The target is a DUF3703 domain-containing protein from Sphingomonadaceae, and its binding site is a helical surface that mixes hydrophobic and charged side chains. The binder is a 125-residue nanobody, numbered sequentially rather than by an antibody scheme. All structures and binding changes here are computed from modelled interfaces, not measured.

Target sequence: MITSTAKPLTRTIVAPLLRDQYRLFRESSRTGDEAAAWRALEWEHILSQPYMGAHLASHWHMFRYAIELGDSREAAGQVVRFLLVPLGSLTGRLPAGNNGRARVSAFDPMPMPEGLAVLIEAARSAAERDA

Starting nanobody: QVQLVESGGGSVQAGGSLRLSCAASGTISSFRIMGWFRQAPGKEREGVAALFISLDVPYYADSVKGRFTVSLDNAKNTVYLQMNSLKPEDTALYYCAADRLYNIEFSDASSWAYWGQGTQVTVSA

This is the structural model for those sequences.
């Protein structure tokens, strides 16, 4: 087993990834592909957690989409999640891999999606290339 | 609507090189990711390499890292796979694949939306 001590991702590296996930969400929701739209928002949430502004925006995006879908449980949960963001940022309690969905505890770490783990590793490689 | 056309396959002795091409029928900027899969006889289709288009960042399976290189020519709407130091175990039918989404699973061929017809690569001992 290889244990990797990887460089932390910088905001410069993460920002384009966040924009891409939001764009994918917009495209997927426009075509009615709900599963792909939620997957994009979930990946956006995972990437956004270290950055309070992006983290708040992620929950706002999930809230709006839940309203568009008429999912009142998801919408209410997103309000709660949105309000918890400053607490998580101030305490450092940002559970790794948490997808941000209302039916998941805000405090539970989750396995990283394999495709997102690959994307993050590619972004780290790009950072070393450009350094 | 969208078509991917592979070329460049063939036969080569171990240690040799081949360059595969995948031309897209639309502008390549409409895809977020393009990549290569391969399928050896009696085996499942497996991911080989991919390129995150807007990031210009490649990803490689461990079995080919250091030997294969993926690159993009925007002017020709074409993605290349340069295969060096080929081994007999690289023998397979190679497929170009693409998606308009980043959030596919690399190990799951069924998650990719667009596919070429494949080009045969044979590496003799």
């Amino acid at each position: 087993m290889i244990t990797s001590t990887a460089k932390p991702l910088t905001r410069t590296i993460v920002a384009p990834l966040l924009r891409d996930q939001y764009r994918l969400f917009r495209e997927s929701s426009r075509t009615g592909d709900e599963a792909a739209a939620w997957r994009a928002l979930e990946w956006e949430h995972i990437l956004s957690q270290p950055y309070m502004g992006a983290h708040l925006a992620s929950h706002w995006h999930m809230f709006r989409y839940a309203i568009e879908l008429g999912d009142s449980r998801e919408a209410a949960g997103q309000v709660v999640r949105f309000l918890l963001v400053p607490l998580g940022s101030l305490t450092g309690r940002l559970p790794a891999g948490n997808n941000g969905r209302a039916r998941v505890s805000a405090f539970d770490p989750m396995p990283m999606p394999e495709g997102l783990a690959v994307l993050i590793e590619a972004a780290r490689s790009a950072a070393e290339r450009d350094a | 609507q969208v078509q991917l056309v592979e070329s460049g396959g063939g036969s080569v002795q171990a240690g040799g090189s081949l360059r595969l091409s995948c031309a897209a029928s639309g502008t390549i900027s409409s895809f977020r990711i393009m990549g290569w899969f391969r399928q050896a006889p009696g085996k499942e289709r497996e991911g080989v390499a991919a390129l995150f288009i807007s990031l210009d960042v490649p990803y490689y399976a461990d079995s080919v890292k250091g030997r294969f290189t993926v690159s993009l020519d925007n002017a020709k709407n074409t993605v290349y796979l340069q295969m060096n130091s080929l081994k007999p175990e690289d023998t397979a039918l190679y497929y170009c694949a693409a998606d308009r989404l980043y959030n596919i699973e690399f190990s799951d061929a069924s998650s990719w939306a667009y596919w070429g017809q494949g080009t045969q690569v044979t590496v003799s001992a």

Each mutant carries one or more swaps in the nanobody and is compared with the incumbent, the best design up to that point.

What happens on changing phenylalanine 106 to tyrosine in CDR3? Predicted affinity rises, and this mutant becomes the incumbent. Both rings rest against target Gly115 and Val118, while the neighbouring binder Glu105 gains a hydrogen bond to the target's Glu114 backbone. The added hydroxyl has no evident partner, so the benefit may be indirect.

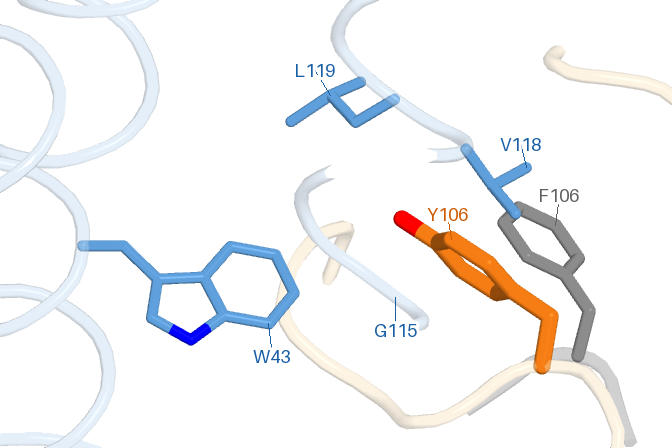
Phenylalanine 106 to tyrosine near target Gly115 and Val118, with the old side chain gray, the new one orange and target residues blue. Here and below, any dashes link polar atoms that lie close in one sampled model; the description keeps to bonds found in a majority of the models.

How does proline 58 to threonine, in CDR2, fare? It is predicted to bind much more weakly and is set aside. Pro58 has no steady contact with the target, yet the mutant cannot be placed reliably. The contacts do not explain this.

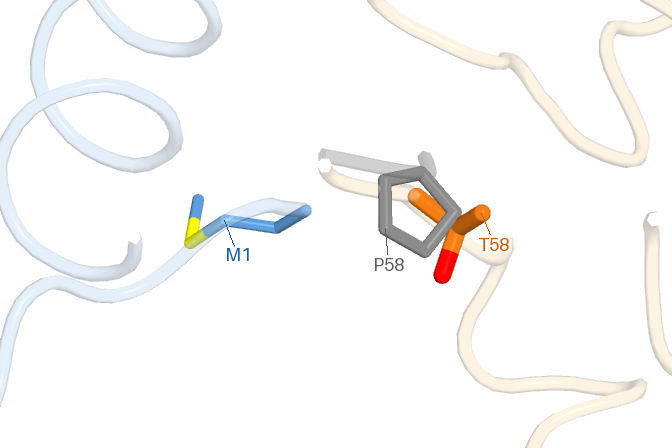
Proline 58 to threonine, with target Met1.

What about combining valine 57 to phenylalanine, asparagine 103 to aspartate and isoleucine 104 to aspartate? Predicted affinity falls, so the incumbent stays. Val57 lies against target Ala122 and Ala126, and Ile104 grazes Trp43 and Gly115. Binder Asn103 packs against target Leu24, Arg39 and Trp43, with hydrogen bonds to Ala36 and Arg39. The mutant has no dependable pose. Burying new charges could be costly, but no single swap can be blamed.

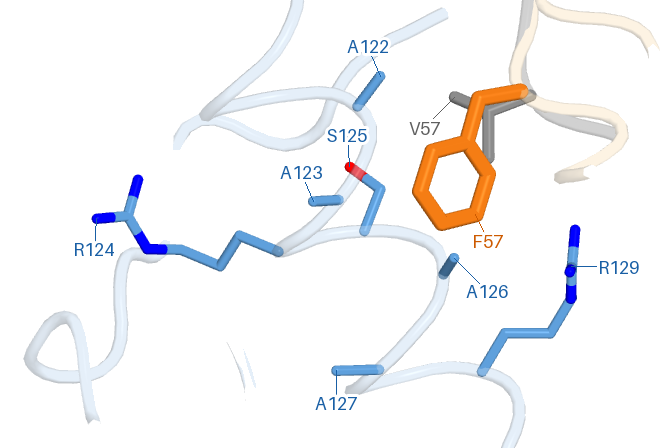
Valine 57 to phenylalanine, laid onto the earlier pose, near target Ala122, Ala123 and Ala126.

Suppose we change aspartate 56 to glutamate, tyrosine 106 to glutamate and serine 107 to glutamate? Predicted affinity is far lower, and none is kept. In the incumbent, the Asp56 backbone hydrogen-bonds to target Arg129, Tyr106 covers Gly115 and Val118, and Ser107 brushes Glu114. The mutant's placement is uncertain. Losing a ring while adding negative charge near target Glu114 is a plausible cause.

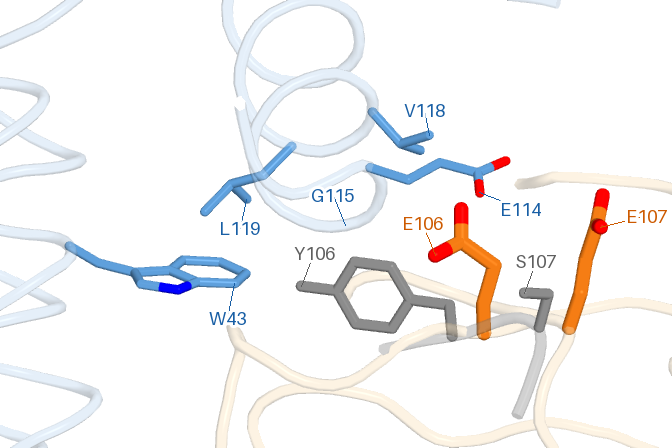
Tyrosine 106 to glutamate and serine 107 to glutamate, near target Glu114, Gly115 and Val118.

What does valine 57 to leucine do? The mutant is predicted to bind more tightly and takes over as incumbent. This CDR2 position shifts from target Ala122 and Ala126 to Ala122 and Ala123. Binder Leu55 leaves target Ala122 and Arg129 for Leu17 and Asp20, and binder Ser54 gains a hydrogen bond to Asp20. An unfavorable approach between binder Arg32 and target Arg23 also disappears. The longer side chain seems to reseat the loop.

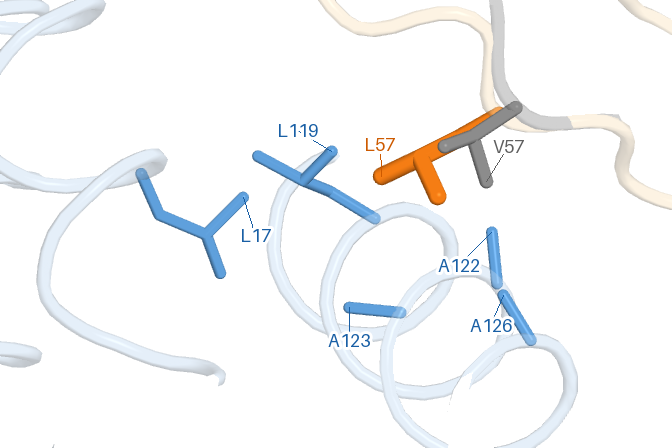
Valine 57 to leucine, with the old binder laid onto the new pose, near target Ala122, Ala123 and Ala126.

What follows from glutamate 105 to proline in CDR3? Predicted affinity is about the same, and the incumbent stands. Glu105 hydrogen-bonds to the backbone of target Glu114 and Gly115, but also sits near Glu114's like charge. Proline only skims that residue, so relief from repulsion may offset the lost bonds.

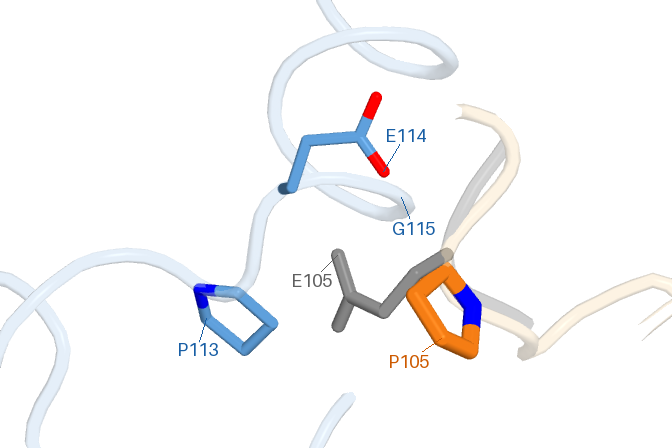
Glutamate 105 to proline, beside target Pro113, Glu114 and Gly115.

How do serine 54 to tyrosine, leucine 55 to alanine and glutamate 105 to asparagine work together? Predicted affinity falls sharply, and the mutant is dropped. With no reliable pose, it is unclear what becomes of the Ser54 bond to target Asp20 or the Glu105 bonds to the target backbone. Alanine probably cannot match leucine's coverage of target Leu17 and Asp20, though that swap is not tested alone.

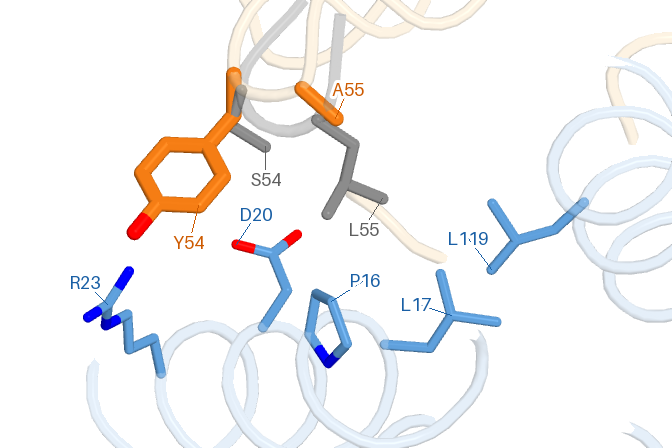
Leucine 55 to alanine and serine 54 to tyrosine, laid onto the earlier pose, near target Leu17, Asp20 and Arg23.

And leucine 55 to phenylalanine, with tyrosine 102 to lysine and isoleucine 104 to leucine? This mutant is predicted to bind far more weakly and is discarded. It too lacks a trustworthy pose. The swaps alter Leu55's packing partner role at target Leu17 and Asp20, Ile104's light touch on Trp43 and Gly115, and a well-connected CDR3 ring. That ring, Tyr102, hydrogen-bonds to target Asp20 and Gln21 and packs against Asp20 and Trp43. Lysine may be a poor substitute, but the effects cannot be separated.

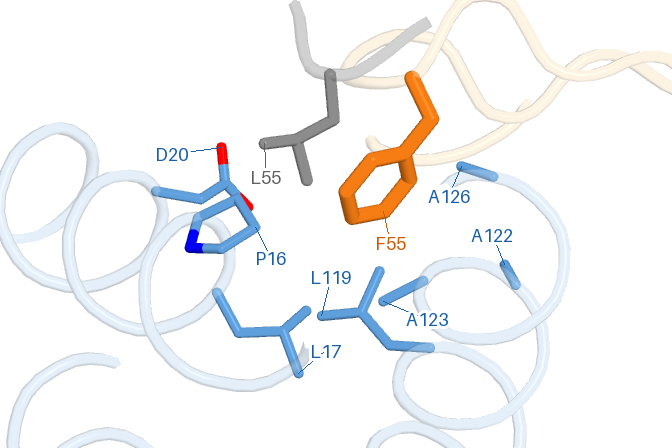
Leucine 55 to phenylalanine, near target Pro16, Leu17 and Asp20.

What comes of leucine 101 to asparagine in CDR3? Predicted affinity is higher, making this the new incumbent. Leucine packs against target Leu24, whereas the amide hydrogen-bonds to Ser28. Binder Tyr102 takes up packing on Leu24 as Asn103 leaves it, and binder Ser54 gains a bond to target Arg23. The swap seems to add polar contacts while keeping Leu24 covered, although binder Arg32 again approaches Arg23.

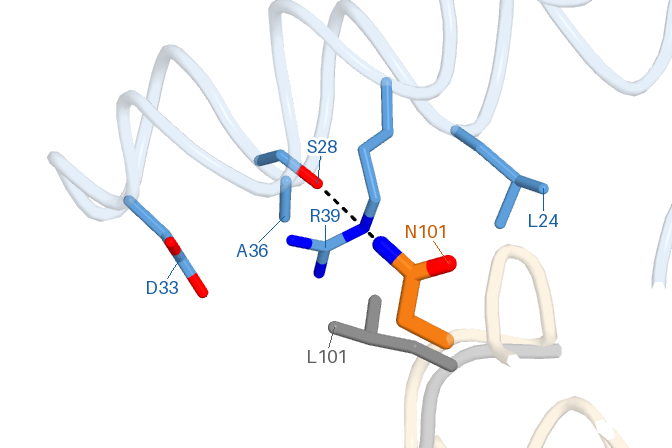
Leucine 101 to asparagine, near target Leu24 and Ser28.

What is the effect of tyrosine 102 to asparagine? The mutant is predicted to bind more weakly, so tyrosine stays. Asparagine keeps the hydrogen bonds to target Asp20 and Gln21 but loses the packing against Asp20, Leu24 and Trp43. Binder Ser54 and Asn103 also lose bonds to target Arg23 and Gln21, respectively. The ring's surface appears to matter beyond its hydroxyl.

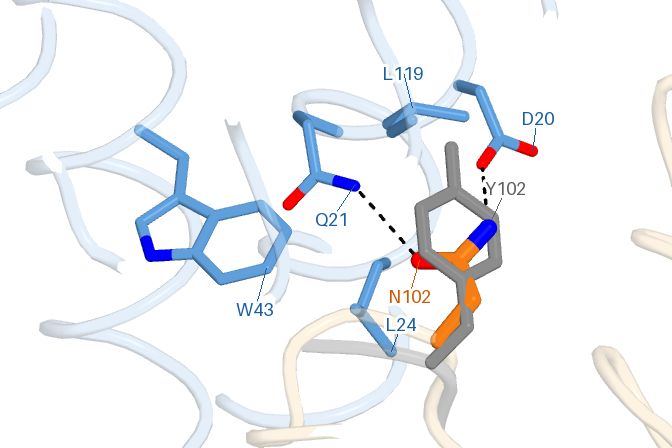
Tyrosine 102 to asparagine, among target Asp20, Gln21, Leu24 and Trp43.

Where does serine 54 to phenylalanine lead? Predicted affinity hardly moves, and serine is retained. Its hydrogen bonds to target Asp20 and Arg23 give way to a glancing contact with Asp20. Those bonds may be worth little, as is common where water competes for charged groups.

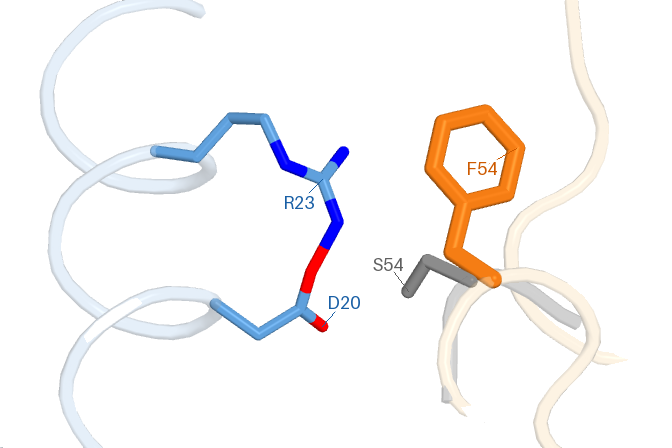
Serine 54 to phenylalanine, beside target Asp20 and Arg23.

How about tyrosine 106 to arginine? Predicted affinity is lower, and the incumbent holds. Arginine still lies against target Val118, but forms no salt bridge, and this position's backbone bond to Glu114 is gone. Binder Tyr102, Asn103 and Glu105 each lose a target contact too. A flat ring probably supports CDR3 better than a flexible, charged chain.

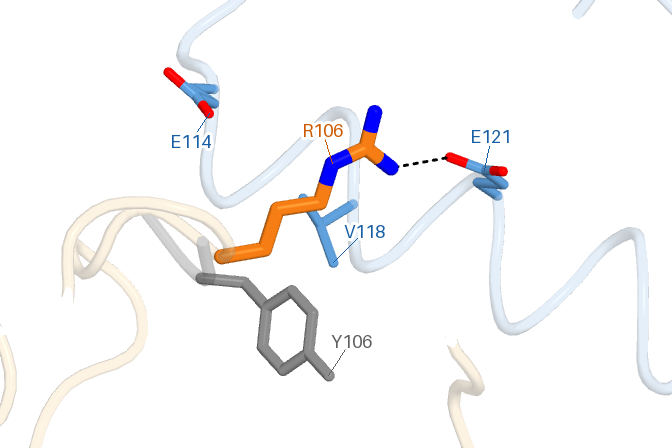
Tyrosine 106 to arginine, with the old binder laid onto the new pose, near target Glu114, Val118 and Glu121.

What does isoleucine 104 to serine bring? Predicted affinity falls, and the swap is not kept. Isoleucine only grazes target Trp43 and Gly115, while serine makes backbone hydrogen bonds with Glu114 and Gly115. However, binder Tyr102 and Asn103 lose their bonds to target Gln21, and Asn103 also loses its bond to Arg39. A bulky hydrophobic residue here may help position its neighbours.

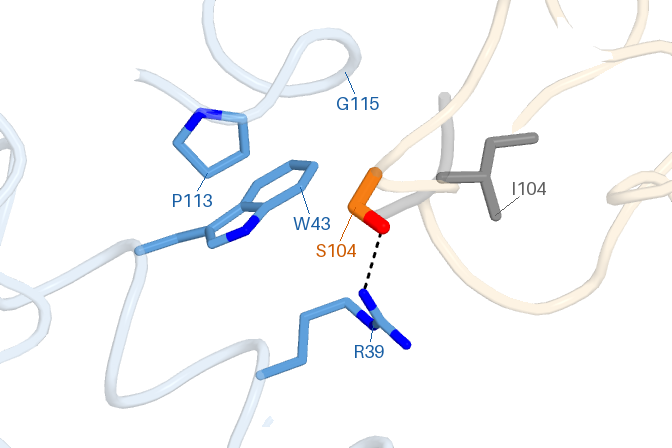
Isoleucine 104 to serine, with the old binder laid onto the new pose, near target Arg39, Trp43 and Gly115.

What if we combine serine 54 to phenylalanine, leucine 57 to threonine and tyrosine 102 to phenylalanine? Predicted affinity drops steeply, leaving the incumbent in place. Phe54 and Phe102 cannot make the side-chain hydrogen bonds of their predecessors, and Phe102 trades target Leu24 and Trp43 for Leu119. Thr57 leaves target Ala123 and bonds to Arg129, while binder Leu55 slides away from target Leu17 and Asp20. Since Phe54 alone is neutral, the other swaps or the combination are the likelier cause.

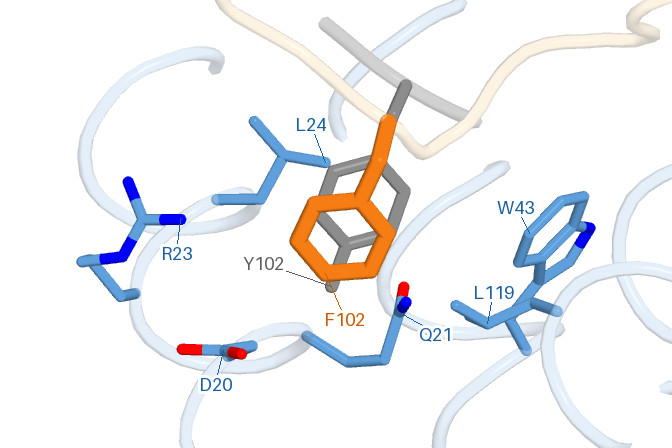
Tyrosine 102 to phenylalanine, near target Asp20, Gln21, Leu24, Trp43 and Leu119.

What results from proline 58 to threonine, isoleucine 104 to phenylalanine and glutamate 105 to proline together? The mutant is predicted to bind more tightly, and all three swaps enter the incumbent. Positions 58 and 104 keep the same light contacts, with target Ala122 and Arg129 and with Trp43 and Gly115, respectively. Pro105 packs against target Glu114 without glutamate's repulsion or hydrogen bonds. Binder Tyr106 gains packing on target Gly115 but loses its bond to Glu114. No single swap can take the credit, and Thr58's earlier showing suggests that its effect depends on the surrounding sequence.

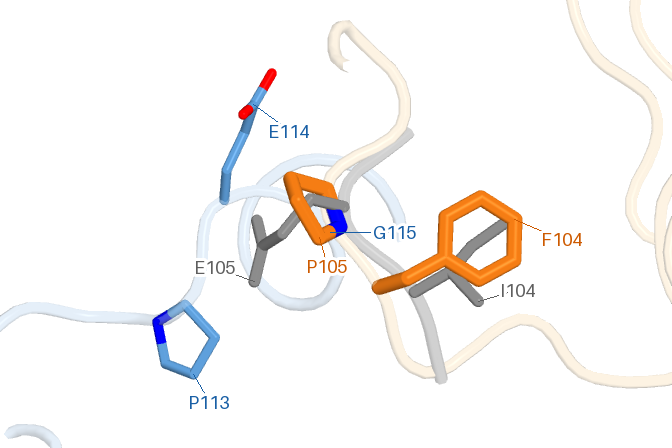
Glutamate 105 to proline and isoleucine 104 to phenylalanine, beside target Pro113, Glu114 and Gly115.

What happens with phenylalanine 52 to tyrosine in CDR2? Predicted affinity is essentially unchanged, so phenylalanine remains. The ring moves from target Val118 and Leu119 to Leu119 and Ala122. Binder Arg32 gains a salt bridge to target Asp20, while binder Ser54 loses its bond to Arg23. These and other shifts appear to cancel.

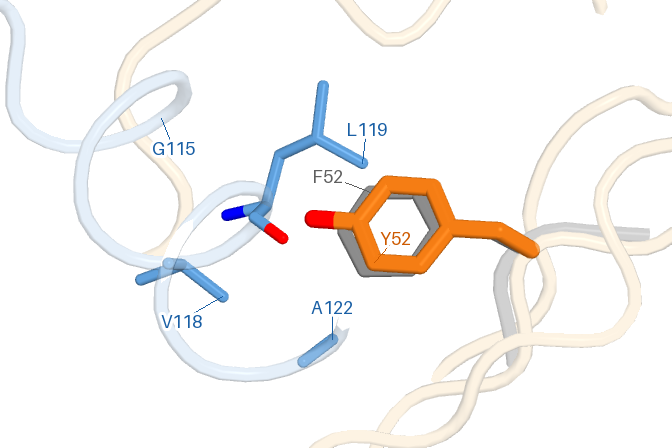
Phenylalanine 52 to tyrosine, near target Val118, Leu119 and Ala122.

How does leucine 57 to phenylalanine compare? It is predicted to bind more weakly, and leucine stays. The ring reaches beyond target Ala122 and Ala123 to Leu17, Leu119 and Ala126, but binder Arg32 and Ser54 lose contacts with target Arg23. The extra bulk may displace the nanobody, so broader contact need not mean a better fit.

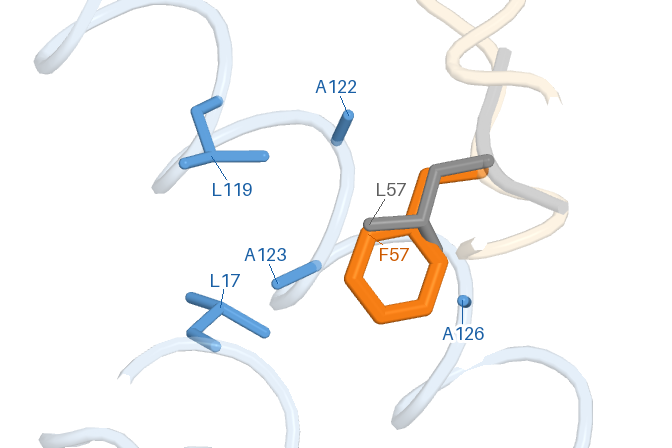
Leucine 57 to phenylalanine, among target Leu17, Leu119, Ala122, Ala123 and Ala126.

What about serine 54 to asparagine? Predicted affinity stays level, and the incumbent is unchanged. Asparagine only brushes target Asp20 and Arg23, where serine forms hydrogen bonds. As with phenylalanine here, giving up those bonds seems to cost little.

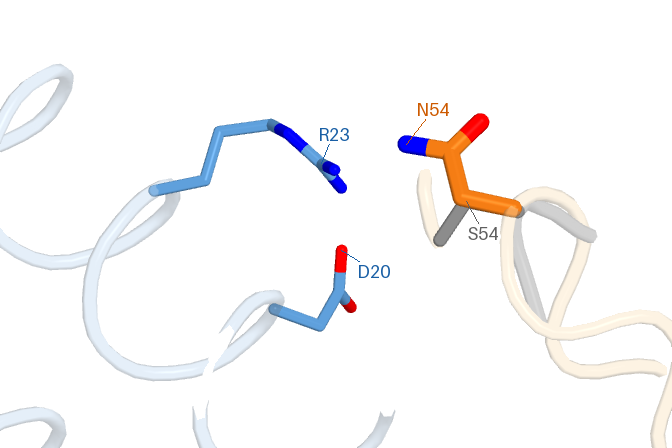
Serine 54 to asparagine, beside target Asp20 and Arg23.

The best design overall carries Leu57, Thr58, Asn101, Phe104, Pro105 and Tyr106. Its interface is modelled with confidence, and it is predicted to bind far more tightly than the starting nanobody.

Final nanobody: QVQLVESGGGSVQAGGSLRLSCAASGTISSFRIMGWFRQAPGKEREGVAALFISLDLTYYADSVKGRFTVSLDNAKNTVYLQMNSLKPEDTALYYCAADRNYNFPYSDASSWAYWGQGTQVTVSA

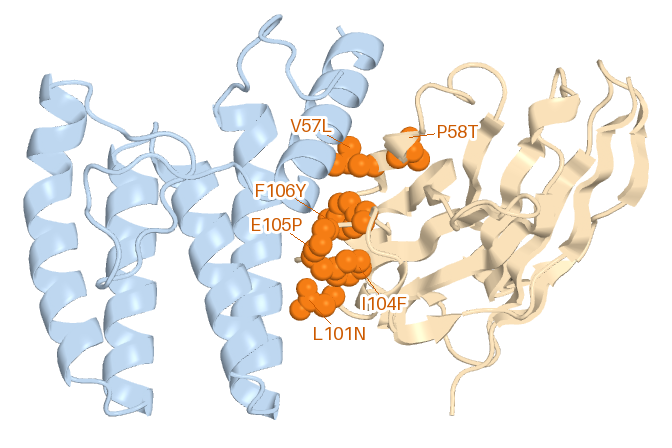
The final complex, with the target pale blue, the binder pale orange and side chains that differ from the start as orange spheres.

The predictions favor a binder whose CDR3 holds tyrosine at 102, bonding to target Asp20 and Gln21 while covering Leu24 and Trp43, and tyrosine at 106, over Gly115 and Val118. Binder Asn103 contacts target Gln21, Arg39 and Trp43, though it is never swapped alone. Position 101 prefers asparagine to leucine, even though its bond to target Ser28 is absent from the final model. Position 104 appears to suit a large hydrophobic residue, and 105 accepts proline.

In CDR2, the predictions favor leucine at 57 against target Ala122 and Ala123, with Leu55 resting by target Leu17. Either phenylalanine or tyrosine serves at 52, over target Leu119, and position 54 is tolerant. They argue against phenylalanine at 57, serine at 104, and losing the ring at 102 or 106. Less certainly, they also discourage adding acidic side chains to CDR3 near target Glu114.